Researcher: The target is the HU family DNA-binding protein from Candidatus Finniella inopinata.

Target sequence: MHIPDGSQIMIRSQDHLVSHLSTQFGLSEDQAAKTIQGMLDWIMNALKEGDEVRLLGFGSFWSQPLDAKEQVDTQTGRTLMLQARNNPMFKGSKEFRQMLNEKTQEIAKPM

Starting minibinder: SEKTEEERREEMFREFLIMALDLYLRLKELEEAKKNGDLDPKMEKEAEDLLRAFRRMYREYKEMGFFPDDDDDDQ

In silico complex, binder last:
């Protein structure tokens, strides 16, 4: 099997974002792609350090440490052990969530 | 084959962020175009398609336990 390093999924989504940034800010496509990856790396590194990241207008990021936890599956009655972990979290800004709600309502309107 | 669970979660989170950023920027661009009277039907269709994909990804990630309890009170 030949999987091109997992970039196949990210290339498609990244291509759209690259095109928008290139057009919007006059960056070459290579510069836009590097900017996107640099920003993602910066966010992920901040979370690994335990920092909170806030991008005005877009949302906030943090890492939530979750202790190991015994949990009962209500469907089966079996006991599950969730290992201790650091879980990346994201919450969209009010502006972002408002835009999502408005567009969702527009799509649902009958014509 | 040697990816840790943490590395796998990082990859999932990175993919989520790319789609969320793409959607956010497209929605902002769409609102600006609407304000300026430049609304392009192709631009609107693309944003709608991306919104549907984003909502599906978010729901799937949440069902897998990727995002523990959130207090999103959208109805």
């Amino acid at each position: 099997m030949h999987i091109p390093d997992g970039s196949q999924i990210m290339i498609r989504s990244q291509d759209h974002l690259v095109s928008h940034l290139s057009t919007q800010f006059g960056l070459s496509e290579d510069q836009a792609a590097k900017t996107i990856q640099g920003m993602l790396d910066w966010i992920m590194n901040a979370l690994k350090e335990g920092d909170e990241v806030r991008l005005l207008g877009f949302g906030s990021f943090w890492s939530q440490p979750l202790d190991a936890k015994e949990q009962v599956d209500t469907q089966t009655g079996r006991t599950l052990m969730l290992q201790a972990r650091n879980n990346p979290m994201f919450k969209g800004s009010k502006e972002f969530r408002q835009m999502l709600n408005e567009k969702t309502q527009e799509i649902a309107k009958p014509m | 084959s040697e990816k840790t669970e943490e590395e796998r979660r990082e990859e999932m989170f990175r993919e989520f962020l790319i789609m969320a950023l793409d959607l956010y920027l497209r929605l902002k661009e769409l609102e600006e175009a609407k304000k300026n009277g430049d609304l392009d039907p192709k631009m609107e269709k693309e944003a709608e398609d991306l919104l549907r994909a984003f909502r599906r990804m978010y729901r799937e990630y949440k069902e897998m336990g990727f995002f523990p309890d959130d207090d999103d009170d959208d109805q």

Modeller: Every structure and binding effect here is computed, not measured.

Researcher: The binder's D22, in helix 1, rests against target L17. Is D22R predicted to gain binding?

Modeller: No, it is predicted to lose binding, so the start remains the reference. R22 keeps that contact and hydrogen-bonds to target H16, but binder E44 loses its salt bridge to target K103, and binder F66 its backbone hydrogen bond to target N87. Those distant losses may outweigh the local gain.

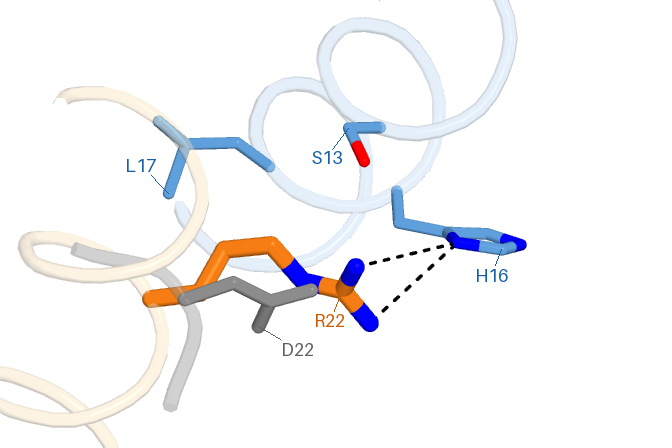
D22R beside target S13, H16 and L17, with the old side chain gray, the new one orange and target residues blue. Only one of the repeated predictions is pictured each time, with dashes for its possible hydrogen bonds; some don't hold up in repeat predictions, and the text doesn't count them.

Researcher: Binder E48, in helix 2, forms a salt bridge with target K103 and lies against K103 and I107. Would E48D make a stronger or weaker binder?

Modeller: Stronger, in the prediction, and it becomes the reference. D48 keeps the salt bridge and the I107 contact, while binder L51 and F54 reach target I107 and L100. The shorter acid may let helix 2 settle closer.

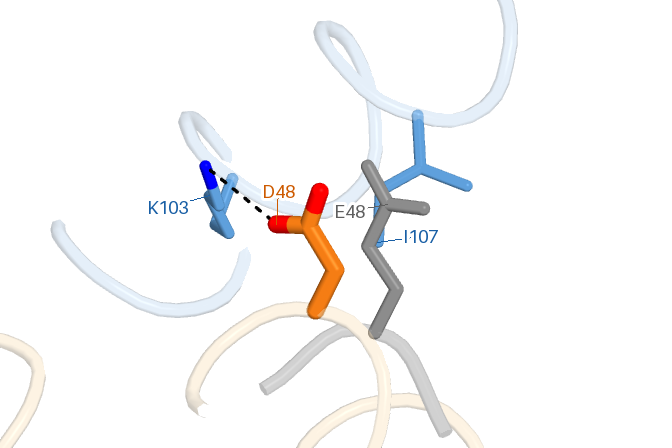
E48D with target K103 and I107.

Researcher: Binder L17 sits against target L40, I43 and F61, while binder M19 only grazes target M10 and S13. What's the verdict on L17M+M19D?

Modeller: Favorable: stronger predicted binding, and both edits carry forward. M17 keeps leucine's partners and adds target M44, while D19 makes no lasting contact. Flexible methionine may fill this hydrophobic patch better, though neither edit is tested alone.

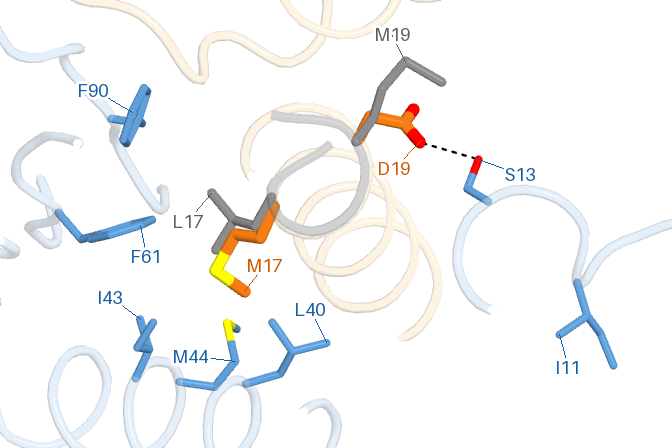
L17M+M19D with target residues including S13, L40, I43, M44 and F61.

Researcher: Binder M17 now nestles among target L40, I43, M44 and F61. Should M17P count as a predicted gain?

Modeller: No, a large predicted loss, and the binder cannot be placed with confidence. Proline lacks the backbone NH that a helix needs, so it probably distorts helix 1 as well as vacating the patch.

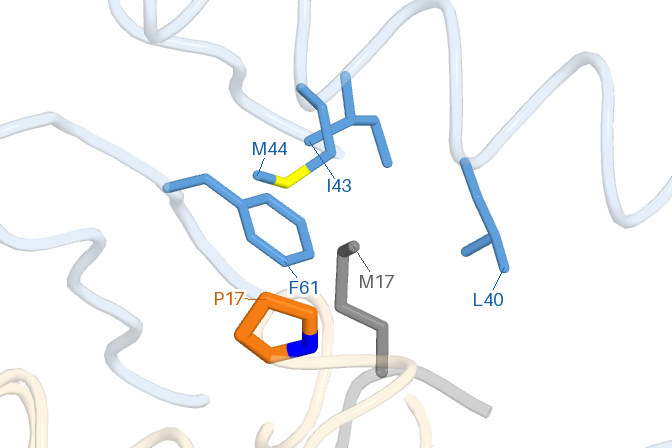
M17P laid onto the earlier design's pose, with target L40, I43, M44 and F61.

Researcher: Binder E15, in helix 1, has no consistent partner on the target. Stronger or weaker with E15Q?

Modeller: Neither; predicted binding is comparable, and the reference stays. Q15 just brushes target S13, so the charge here seems to matter little.

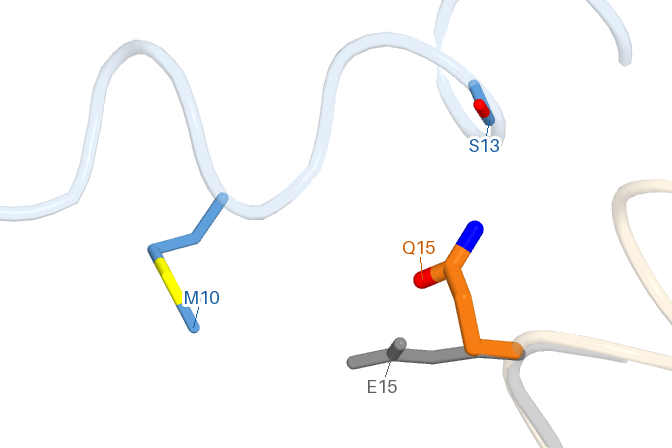
E15Q near target M10 and S13.

Researcher: Binder Y24 hydrogen-bonds to the backbone of target G57 and lies against G57, F58, F96 and M99. Binder E15 and F54 have no steady partners. What's the verdict on E15Q+Y24W+F54Y?

Modeller: Unfavorable: weaker predicted binding. W24 keeps the hydrogen bond but loses target M99, Q15 meets target M10, and Y54 finds no partner. Binder R26 also loses its hydrogen bond to target H20. This design cannot show which edit is responsible.

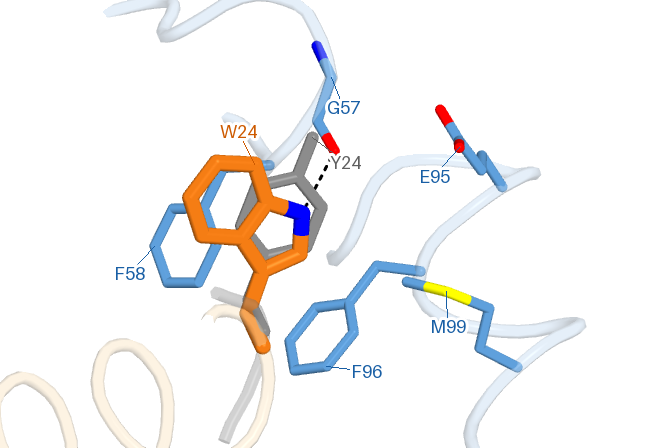
Y24W with target G57, F58, F96 and M99.

Researcher: Binder F13, in helix 1, touches target M44, F61, P88, M89 and F90. In the binder's loop, the G65 backbone hydrogen-bonds to target N87. Is F13M+G65V a predicted gain?

Modeller: No, predicted binding falls sharply. M13 lets go of target M89 and F90, and V65 trades its hydrogen bond for contact with F90. The aromatic ring may be needed to span this surface, or glycine's flexibility to seat the loop; either could explain it.

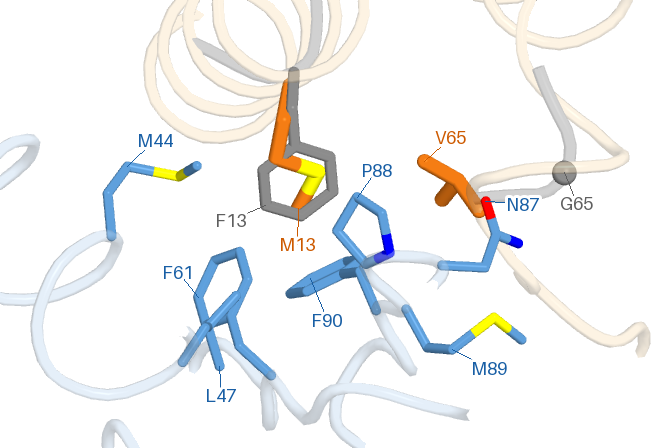
F13M+G65V with target M44, F61 and N87 through F90.

Researcher: Binder Y24 still has its hydrogen bond to target G57 and its contacts with F58, F96 and M99. Would Y24W alone be stronger or weaker?

Modeller: Neither; it is predicted to be comparable and is not kept. Tryptophan loses target M99 but retains the rest, so either large ring with a hydrogen-bond donor seems to fit. That points to F54Y, or the combination, for the loss with E15Q+Y24W+F54Y.

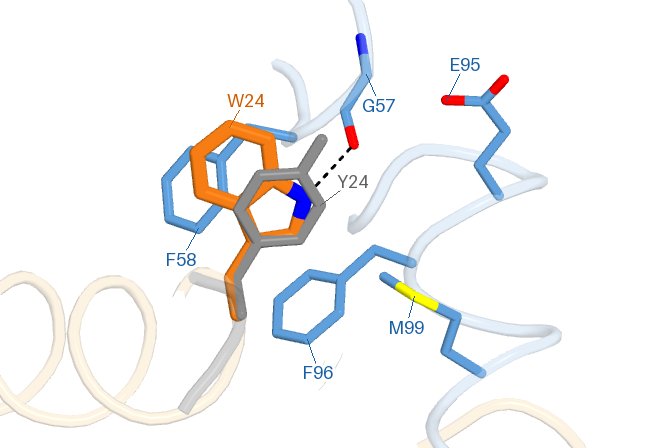
Y24W beside target G57, F58, F96 and M99.

Researcher: Binder A20, in helix 1, sits against target F58. What's the verdict on A20D?

Modeller: Very unfavorable: much weaker predicted binding, with no reliable placement of the binder. Aspartate would probably bury a larger, charged group against an aromatic ring, giving up water with no partner to compensate.

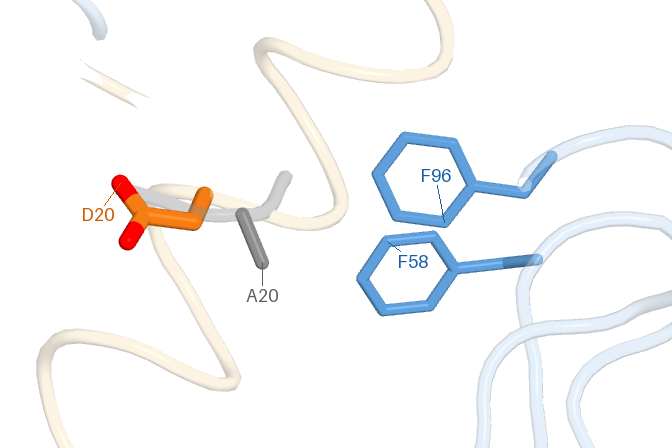
A20D laid onto the earlier design's pose, with target F58 and F96.

Researcher: Binder K28 pairs with target E95 and touches M99. Binder L50 contacts target H16, and binder F67, in the loop, skims target M89 and F90. Is K28A+L50M+F67T predicted to gain binding?

Modeller: No, it is predicted to lose a great deal. T67 hydrogen-bonds to the backbone of target F90, but A28 and M50 make no steady contact. The lost salt bridge is a plausible cause, though it is not isolated.

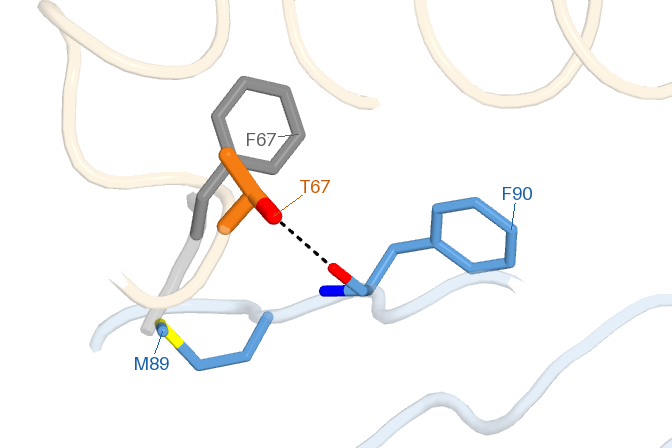
F67T with target M89 and F90.

Researcher: In the reference, binder D22 hydrogen-bonds to target H16 and touches L17. Binder F66, in the loop, rests on target P88 and shares a backbone hydrogen bond with F90. Stronger or weaker with D22R+F66L?

Modeller: Much weaker, as modelled. R22 keeps both partners, but L66 leaves target P88 and F90 for N87. The displaced loop may be the main cost, although D22R alone also weakened the starting design's predicted binding.

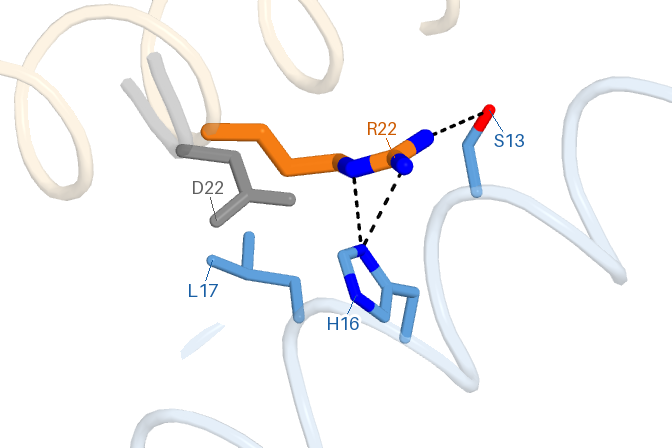
D22R with target S13, H16 and L17.

Researcher: Binder Y24 spans target G57, F58, F96 and M99, and binder L51, in helix 2, lies along target K103, T104 and I107. What's the verdict on Y24S+L51Q?

Modeller: Unfavorable: weaker predicted binding. S24 retains only target M99, and Q51 exchanges its packing for a hydrogen bond to the M99 backbone. Both edits give up nonpolar contact, which one new hydrogen bond probably cannot repay.

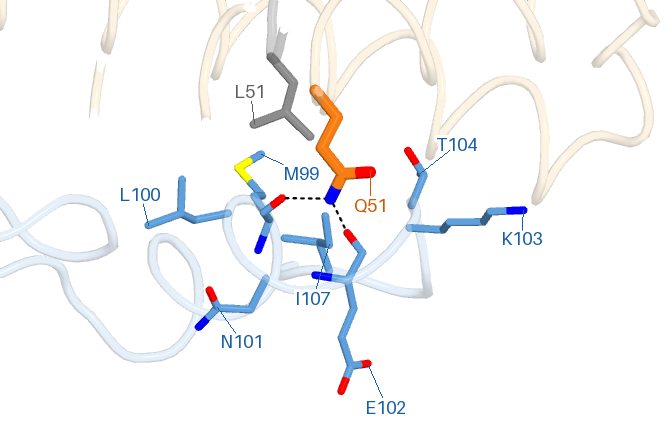
L51Q with target M99 through T104 and I107.

Researcher: Binder F66 has its contact with target P88 and its backbone bond to F90. Does F66R by itself count as a predicted gain?

Modeller: No, a large predicted loss. R66 still touches target P88, but the backbone bond disappears, and binder R9 releases target N87 and P88. The ring probably positions the loop so that its backbone can pair with the target's strand.

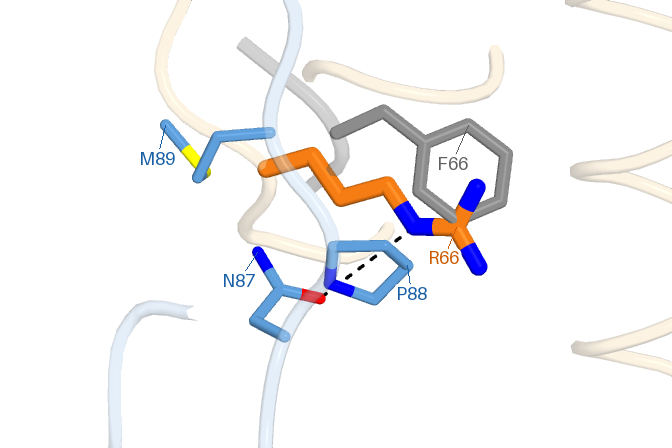
F66R with target N87, P88 and M89.

Researcher: Binder R26, in helix 1, hydrogen-bonds to target H20. Would R26E be stronger or weaker?

Modeller: Neither; predicted binding is about the same, so the reference stands. E26 loses that bond and only grazes target H16. Since even reversing the charge is tolerated, the bond probably contributes little.

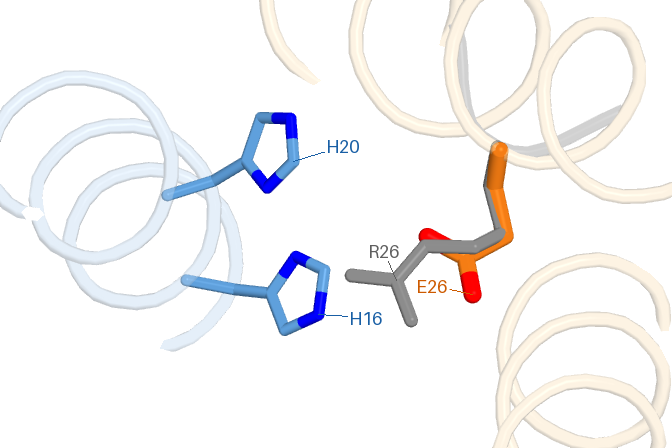
R26E near target H16 and H20.

Researcher: Returning to binder F66, which holds target P88 and F90, what's the verdict on F66Q?

Modeller: Strongly unfavorable in the prediction. Q66 touches only target M89, and binder F13 loses target M89 and F90. As with arginine, removing the ring seems to loosen both the loop and the neighboring part of helix 1.

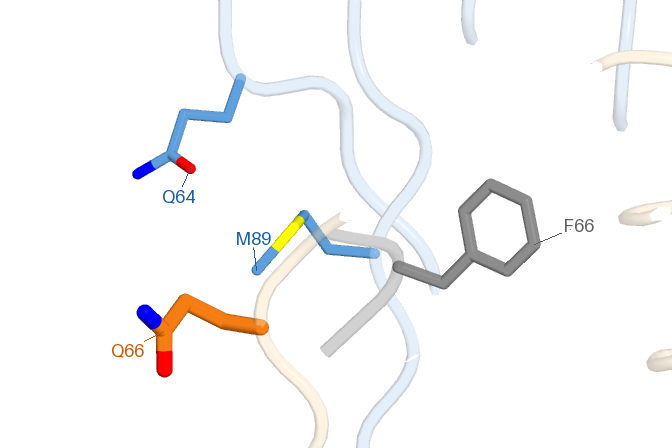
F66Q near target Q64 and M89, with the old binder laid onto the new pose.

Researcher: Binder Y24 sits at target G57, F58, F96 and M99, and binder F66 at target P88 and F90. Is Y24W+F66L a predicted gain?

Modeller: No, predicted binding drops steeply and the binder shifts position. W24 again loses only target M99, while L66 keeps neither partner and makes a backbone hydrogen bond to target N87. Since Y24W alone is neutral, F66L is the likely cause, suggesting that being hydrophobic is not enough there.

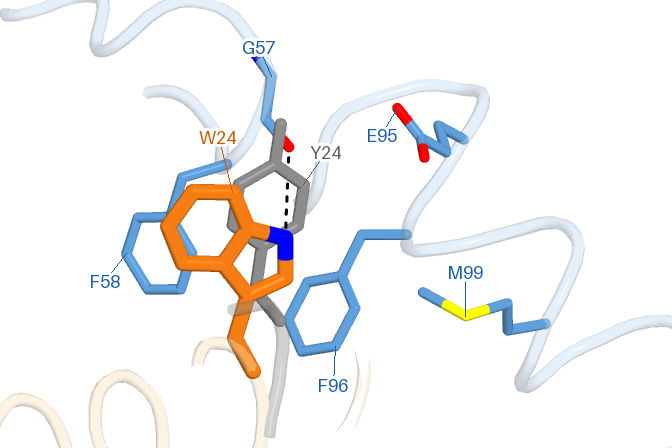
Y24W with target G57, F58, F96 and M99.

Researcher: Binder D22 contacts target H16 and L17, binder L30 in helix 1 hardly reaches target K103, and binder L50 touches target H16. Stronger or weaker with D22R+L30H+L50A?

Modeller: Stronger, by prediction, making this the new reference. R22 hydrogen-bonds to target S13 and lies against H16, which A50 no longer touches. H30 hydrogen-bonds to target K103, and binder L23 and L27 reach target F96. Both earlier designs with D22R fared worse, so perhaps trimming position 50 makes room for arginine, or H30 supplies the gain. The edits cannot be separated.

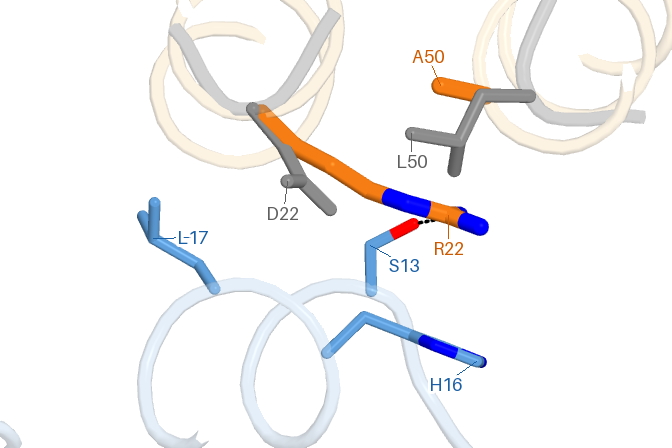
D22R and L50A with target S13, H16 and L17.

Researcher: Which design is best overall?

Modeller: That one, carrying L17M+M19D+D22R+L30H+E48D+L50A. It is predicted to bind far better than the start, with a confidently modelled interface.

Final sequence: SEKTEEERREEMFREFMIDALRLYLRLKEHEEAKKNGDLDPKMEKEADDALRAFRRMYREYKEMGFFPDDDDDDQ

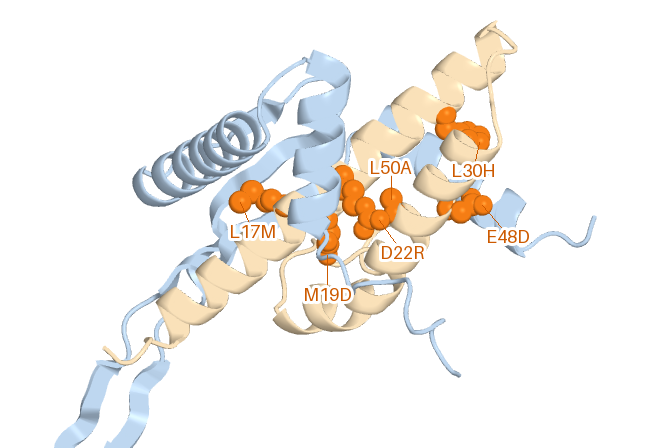
The whole final complex, with the target pale blue, the binder pale orange and side chains that differ from the start as orange spheres.

Researcher: What does this target want from a binder?

Modeller: The predictions favor a hydrophobic face on helix 1. That means F13 across target M44, F61 and P88 through F90, a flexible nonpolar residue such as M17 against target L40, I43 and M44, and a small one such as A20 against target F58. Position 24 accepts tyrosine or tryptophan, each hydrogen-bonding to target G57.

In the loop, they favor phenylalanine at 66, with its backbone paired to target F90; every replacement tried loses that bond. On helix 2, they favor a short acid at 48 facing target K103. Binder K28, L51 and G65 look worth keeping, though each is only changed alongside other edits. Binder positions 15 and 26 tolerate the polar swaps tried, while arginine at 22 appears to depend on its surroundings.

They disfavor proline within helix 1, a charge against target F58, and trading broad nonpolar contact for an isolated hydrogen bond.